Biochemist: A phenylalanine on a strand stands out among the leucines at this site on our target, Toxin PIN. The starting design is a 68-residue minibinder.

The target sequence: MIVLDSSAACDIARQTEEGLAFCSLMLADEQVISCDLLRAEAVSVFRKLCRRGVMNREEAQECFVDSVAYVDKYYSIQELQDEVLSESIRLDHSSYDMFYFVLARRFGATLFTLDRKLIRLCEEQGVQCVAILENGEF

The starting binder: MSPLEVAKAVELAIKYLNPNMEAYAPMMQRAIANLRALVRQSRDPEERREIEEILAWAEREFERWQRQ

How do they meet?

Structural biologist: Every structure and outcome here is computed, not measured. The binder's first helix lies against target L20, A21, S24 and L25 and reaches I132. A binder loop runs past target Q128, and the second helix meets that phenylalanine, target F112. Each candidate is made from the best design so far, the reference, and compared with it.

Biochemist: If E to T at position 22 goes into the binder, is the complex more or less stable?

Structural biologist: Less stable, by prediction. Binder E22, in the loop, makes a backbone hydrogen bond to target Q128. With threonine the binder cannot be placed reliably, so there are no new contacts to explain the loss.

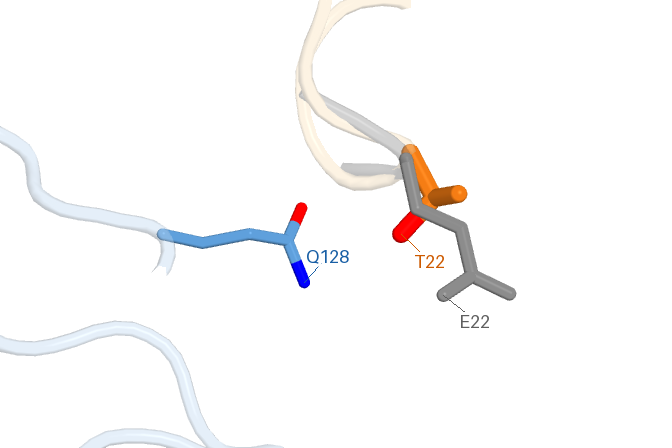
E to T at position 22 near target Q128, with the candidate laid onto the earlier pose, the old side chain gray, the new one orange and the target blue. Only one of the repeated predictions is pictured each time, with dashes for its possible hydrogen bonds; only those that persist from model to model count as bonds in the text.

Biochemist: Is the candidate with N to Y at position 34 worse at binding than the reference?

Structural biologist: Yes, it is predicted to be worse. Binder N34, on the second helix, hydrogen bonds to the backbone of target S24. Tyrosine may be too long to do the same, though this candidate's pose is too uncertain to tell.

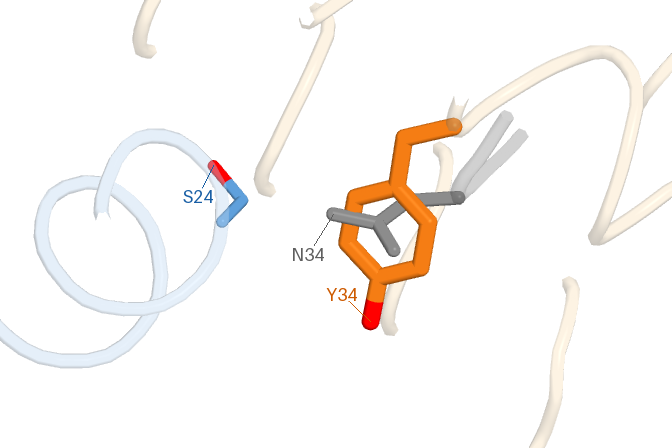
N to Y at position 34, beside target S24.

Biochemist: Does M to Q at position 21 make a stronger binder?

Structural biologist: No, predicted binding is equivalent, and the reference stays. In the loop, binder M21 rests against target Q128 and V130, whereas glutamine hydrogen bonds to target E123. Binder L17 also leaves target L25, and binder E22 loses its bond to target Q128. The new polar contact may roughly offset those losses.

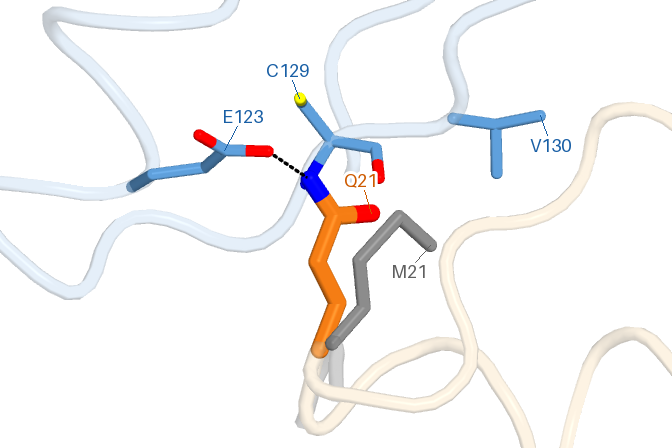
M to Q at position 21, with the old binder laid onto the new pose near target E123, C129 and V130.

Biochemist: Assess whether M to L at position 21, together with R to Q at position 30, damages binding.

Structural biologist: It doesn't; predicted binding improves greatly, and this becomes the reference. Binder L21 keeps target Q128 but gives up V130. On the second helix, binder R30 lies against target L25, M26 and L27, while glutamine keeps only L27. Also gone are binder L17's contact with target V130, binder A23's backbone bond to target Q128 and binder M27's contact with target T110. These losses don't explain the gain, and this comparison cannot credit either swap alone.

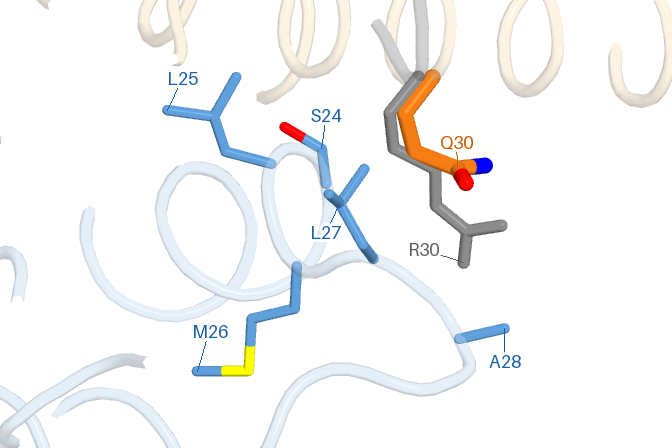
R to Q at position 30, with target S24 through A28.

Biochemist: With M to P at position 1, is the complex more or less stable?

Structural biologist: More stable in the prediction, so proline is carried forward. Both residues touch target L20 from the binder's tip. The contacts offer no explanation, though proline's ring may make that end less floppy.

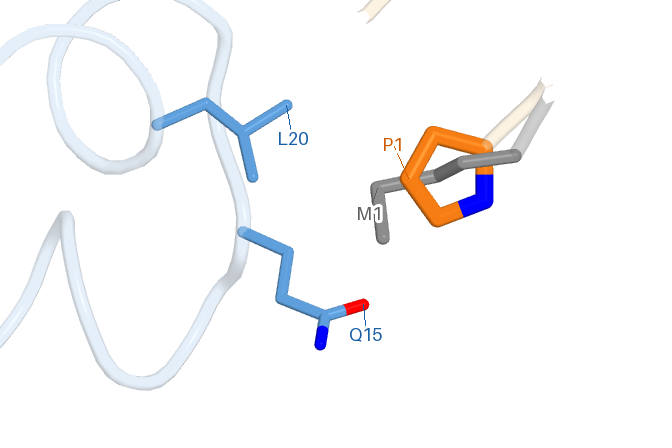
M to P at position 1, near target Q15 and L20.

Biochemist: Is M to L at position 27 worse for binding?

Structural biologist: Yes, it is predicted to be far worse. From the second helix, binder M27 reaches a hydrophobic patch of target L25, F112 and V130. Leucine retains only target L25, while binder A9 loses target E17 and binder P26 loses target L27. Methionine's longer, flexible chain probably gets where leucine cannot.

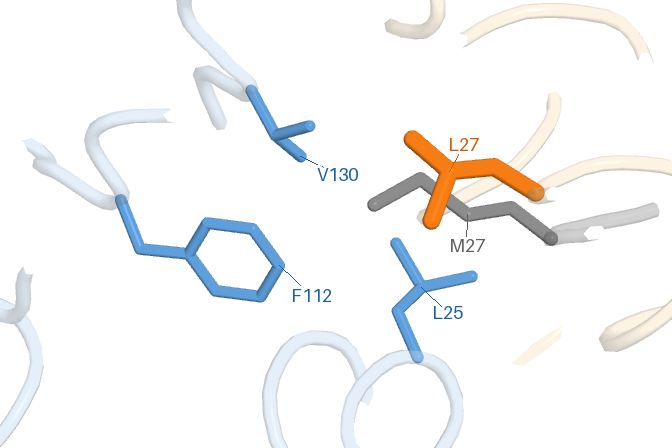
M to L at position 27, with target L25, F112 and V130.

Biochemist: Is the candidate with K to A at position 8 a stronger binder than the reference?

Structural biologist: No, it is computed to be equivalent, so lysine stays. Either residue only grazes target E17 from the first helix, which suggests the charge adds little. Binder L12 loses contact with target E18 at no apparent cost.

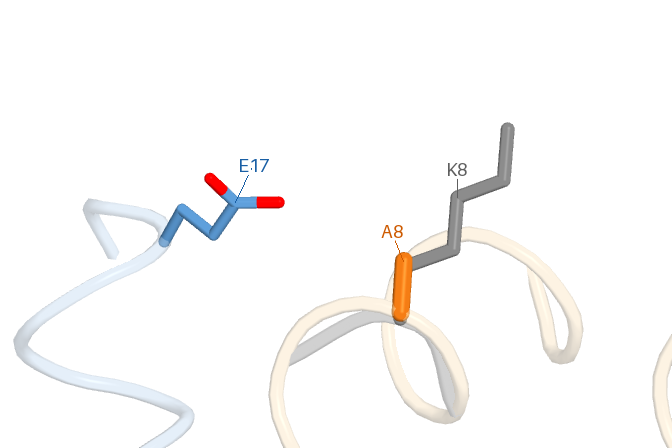
K to A at position 8, beside target E17.

Biochemist: Does M to I at position 27 damage binding?

Structural biologist: It does; predicted binding suffers badly. Isoleucine touches target L25 and L27 but misses F112 and V130, and binder A9 and P26 lose the same contacts as with leucine. Both branched replacements are hydrophobic, so reach and shape seem to be what they lack.

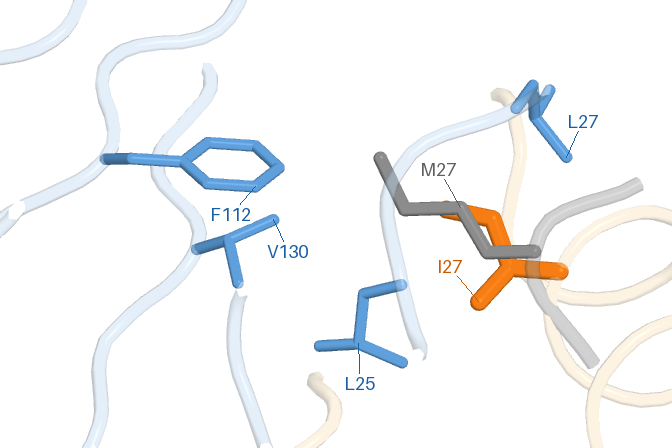
M to I at position 27, with target L25, L27, F112 and V130.

Biochemist: If A to R at position 9 and L to A at position 21 go in together, is the complex more or less stable?

Structural biologist: Much less stable, by prediction, and no dependable pose emerges. In the reference, binder A9 sits against target E17 and L20, and binder L21 against target Q128. Arginine could crowd the facing helices, or alanine could leave the loop unsupported, but the effects can't be separated.

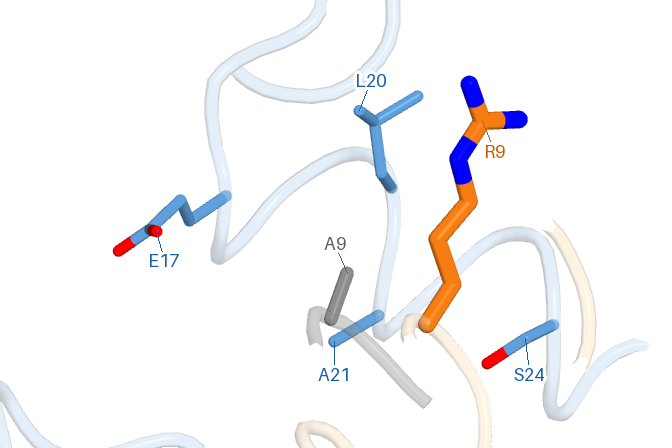
A to R at position 9, with target E17, L20, A21 and S24.

Biochemist: Is the candidate with Y to N at position 16 worse at binding?

Structural biologist: No, it is predicted to be better, and it becomes the reference. At the end of the first helix, binder Y16 lies against target I132 and L133. Asparagine keeps target I132 and hydrogen bonds to the backbone of L133, although binder L12 loses target E18. A compact polar group plausibly suits that accessible backbone, but the bond itself need not be the cause.

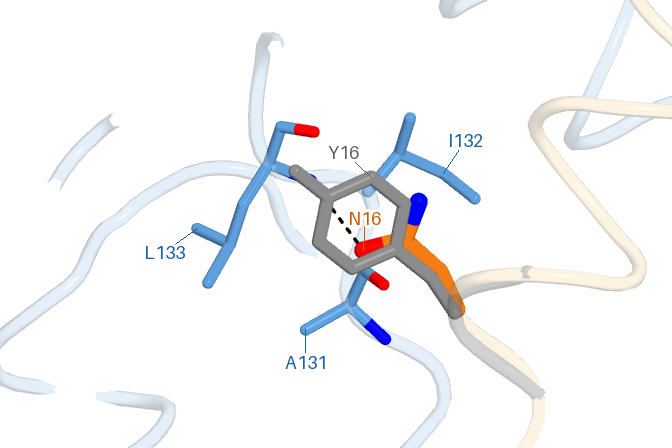
Y to N at position 16, with target A131, I132 and L133.

Biochemist: Does L to K at position 12 give a stronger binder?

Structural biologist: No, a far weaker one in the prediction. Binder L12, on the first helix, spans target E17 and I132. Lysine leaves E17 and lies along target I132, L133 and E134, forming a salt bridge with the last. Binder A9, V10 and A13 lose target L20, S24 and A21, respectively, while binder P1, V6 and V10 find new contacts. The salt bridge apparently cannot repay the disturbed packing.

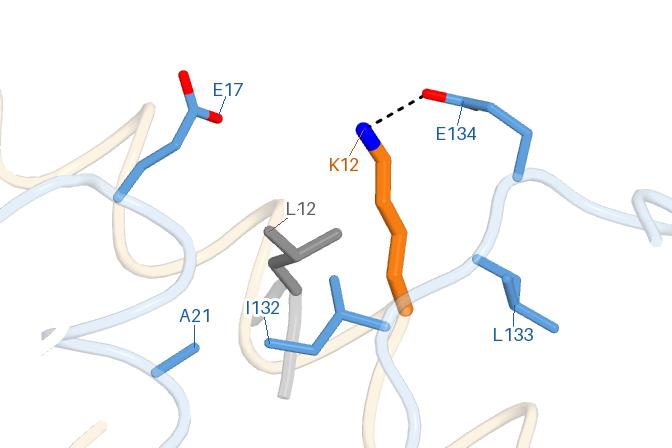
L to K at position 12, with target E17, A21, I132, L133 and E134.

Biochemist: Assess whether N to S at position 16 damages binding.

Structural biologist: It doesn't; predicted binding holds steady, and asparagine stays. Serine still touches target I132 but lacks the bond to the L133 backbone, so that bond looks dispensable.

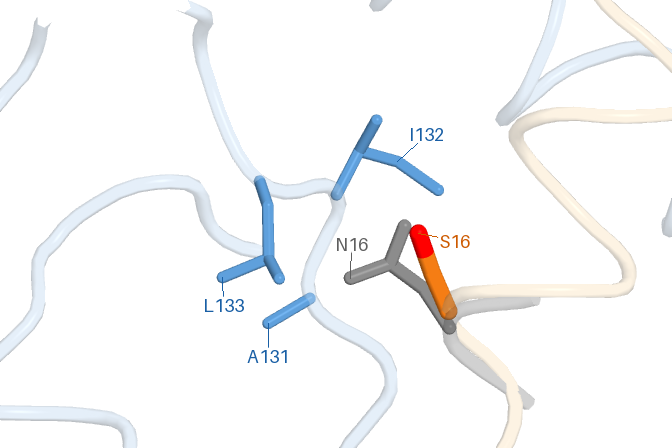
N to S at position 16, with target A131, I132 and L133.

Biochemist: Would L to A at position 12 make the complex more or less stable?

Structural biologist: Far less stable, as modelled. Alanine loses target E17 and merely brushes A131 and I132. Binder A9 comes off target L20, and binder N16 loses its hold on target I132 and L133. Together with the lysine result, this suggests that position 12 needs hydrophobic bulk to seat the helix.

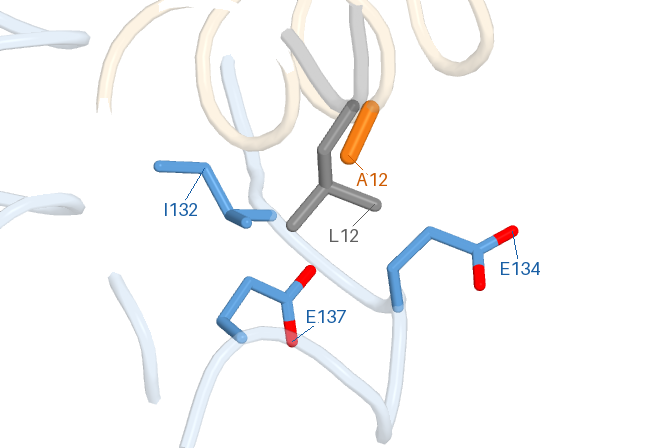
L to A at position 12, with the old binder laid onto the new pose near target I132, E134 and E137.

Biochemist: Is A to L at position 13, with N to M at position 16, worse than the reference?

Structural biologist: Yes, predicted binding is far worse, with no trustworthy pose. Binder A13, on the first helix, fits against target A21 and L25, where leucine may lack room. Methionine also removes the amide that binder N16 offers the target backbone, so neither swap can be blamed alone.

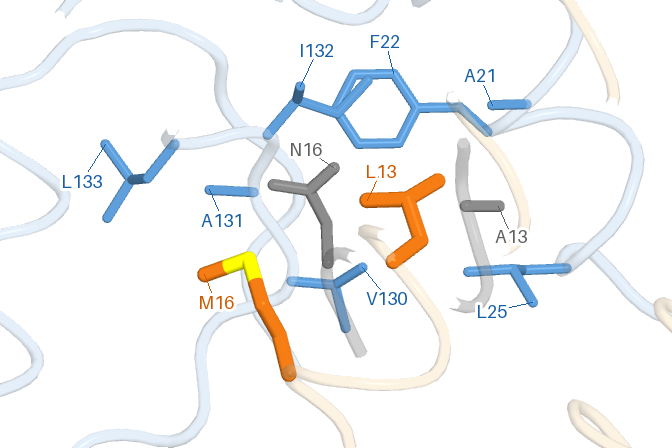
A to L at position 13 and N to M at position 16, with target A21, F22, L25 and V130 through L133.

Biochemist: Do A to I at position 13 and E to Q at position 22 make a stronger binder?

Structural biologist: No, it is predicted to be much weaker. Isoleucine keeps target A21 and L25 and adds F22, V130 and I132, but the binder shifts. Binder Q22 loses the bond to target Q128, and binder A9, V10 and L12 lose target L20, S24 and E17, respectively. Binder P1 and E5 move against target E17, bringing the two glutamates' negative charges close. Bulk at 13 may displace the helix, though the loop swap could contribute.

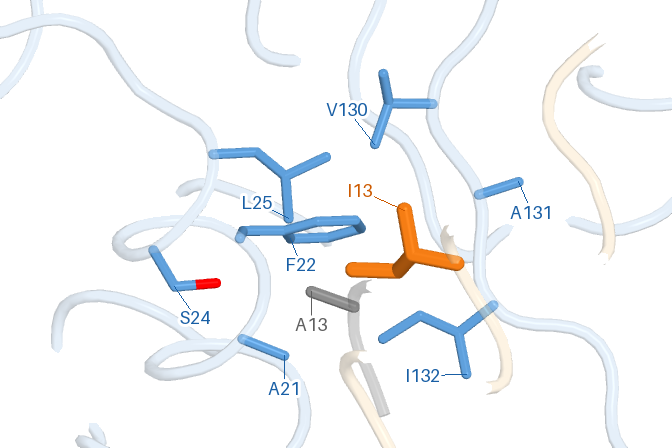
A to I at position 13, with target residues including A21, F22, L25, V130 and I132.

Biochemist: Does E to D at position 22 damage binding?

Structural biologist: It does; computed binding suffers greatly. Aspartate makes no lasting target contact, so the backbone bond to target Q128 goes, and binder L21 leaves Q128 too. Binder Y24 gains target C129 and V130, and binder M27 gains target T110, without rescuing it. Since the charge is unchanged, I suspect altered loop geometry.

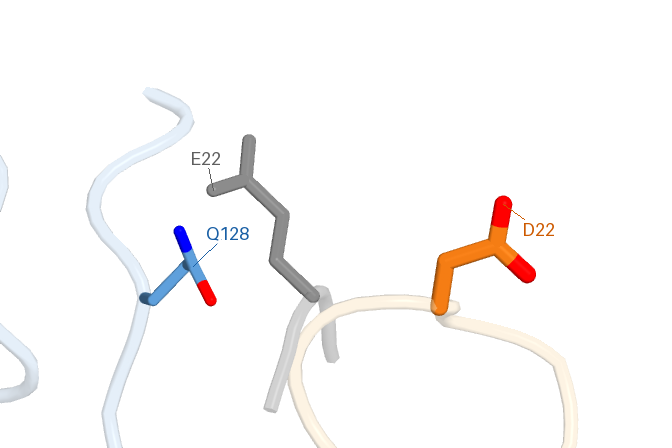
E to D at position 22, beside target Q128.

Biochemist: If L to M at position 21 goes in, is the complex more or less stable?

Structural biologist: Less stable, by prediction. Methionine trades target Q128 for V130, and binder A23 regains its backbone bond to target Q128. The contacts don't clearly explain the drop, but this isolated reversal suggests that leucine contributes to the gain seen alongside R to Q at position 30.

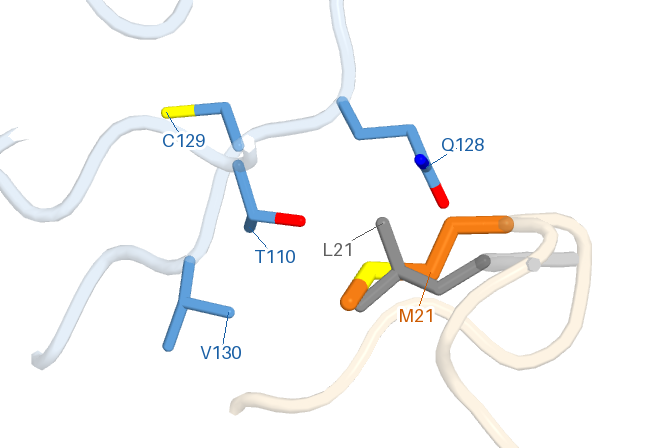
L to M at position 21, with target T110, Q128, C129 and V130.

Biochemist: Is the candidate with N to W at position 16 and E to N at position 22 worse at binding?

Structural biologist: No, it is predicted to be equivalent, and the reference stays. Tryptophan keeps target I132 and the bond to the L133 backbone, and also leans on L133. Binder N22 preserves the backbone bond to target Q128. Unless the swaps offset each other, position 16 needn't be small, and position 22 needs neither glutamate's charge nor its length.

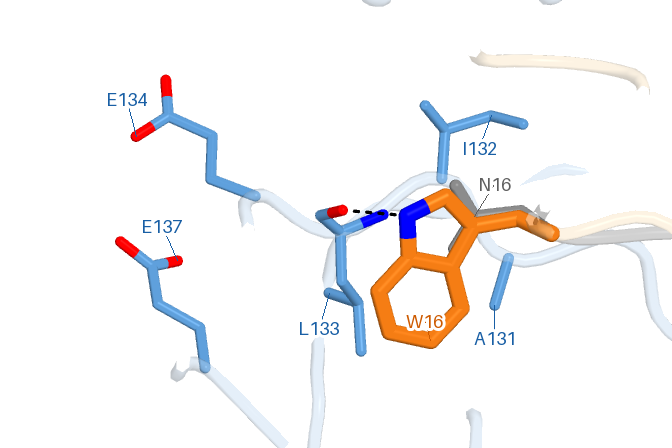
N to W at position 16, with target A131 through E134 and E137.

Biochemist: Does N to R at position 18 make a stronger binder?

Structural biologist: No, an equivalent one as modelled, so it isn't kept. Binder N18, in the loop, has no persistent target contact. Arginine forms a salt bridge with target E123, and binder N16 gains packing against target L133. The cost of desolvating and ordering a long charged side chain may cancel the benefit.

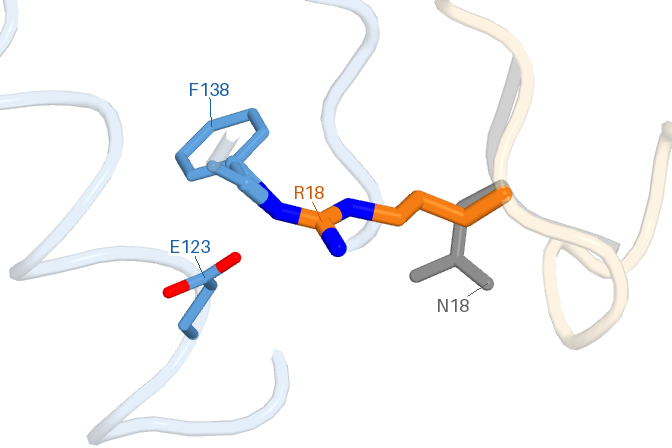
N to R at position 18, with target E123 and F138.

Biochemist: Which design comes out best overall?

Structural biologist: The one carrying M to P at position 1, Y to N at position 16, M to L at position 21 and R to Q at position 30. It is predicted to bind far better than the start, and its interface is modelled with confidence.

Its sequence: PSPLEVAKAVELAIKNLNPNLEAYAPMMQQAIANLRALVRQSRDPEERREIEEILAWAEREFERWQRQ

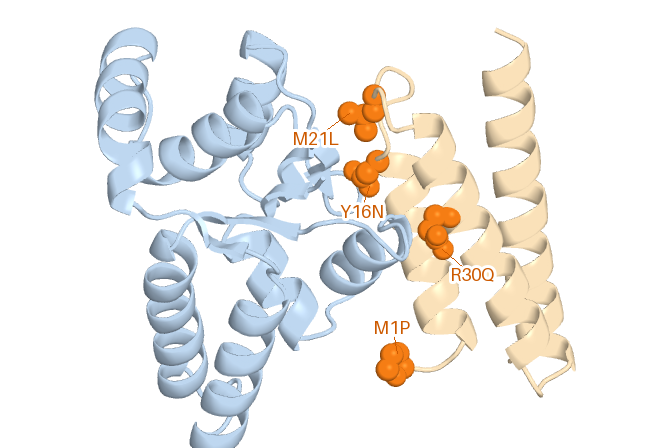
The whole final complex, with the target pale blue, the binder pale orange and the side chains that differ from the start as orange spheres.

Biochemist: So what does this target want from a binder?

Structural biologist: The predictions favor closely fitted hydrophobic side chains: methionine at binder position 27 to reach target L25, F112 and V130, and leucine at 12 against target E17 and I132. Alanine seems to suit binder positions 9 and 13, although that evidence comes only from paired swaps.

Around that core, they favor proline at 1, leucine at 21, a residue at 22 that preserves the backbone bond to target Q128, and asparagine at 34 by the backbone of target S24. Glutamine at 30 belongs to the best design but is never tested alone. Position 16 is more forgiving: asparagine outranks tyrosine, and serine does about as well as asparagine.

They argue against leucine or isoleucine at 27, shrinking or charging 12, threonine or aspartate at 22, and tyrosine at 34. Neither new salt bridge improves predicted binding, so an added contact is a poor reason to disturb the existing fit.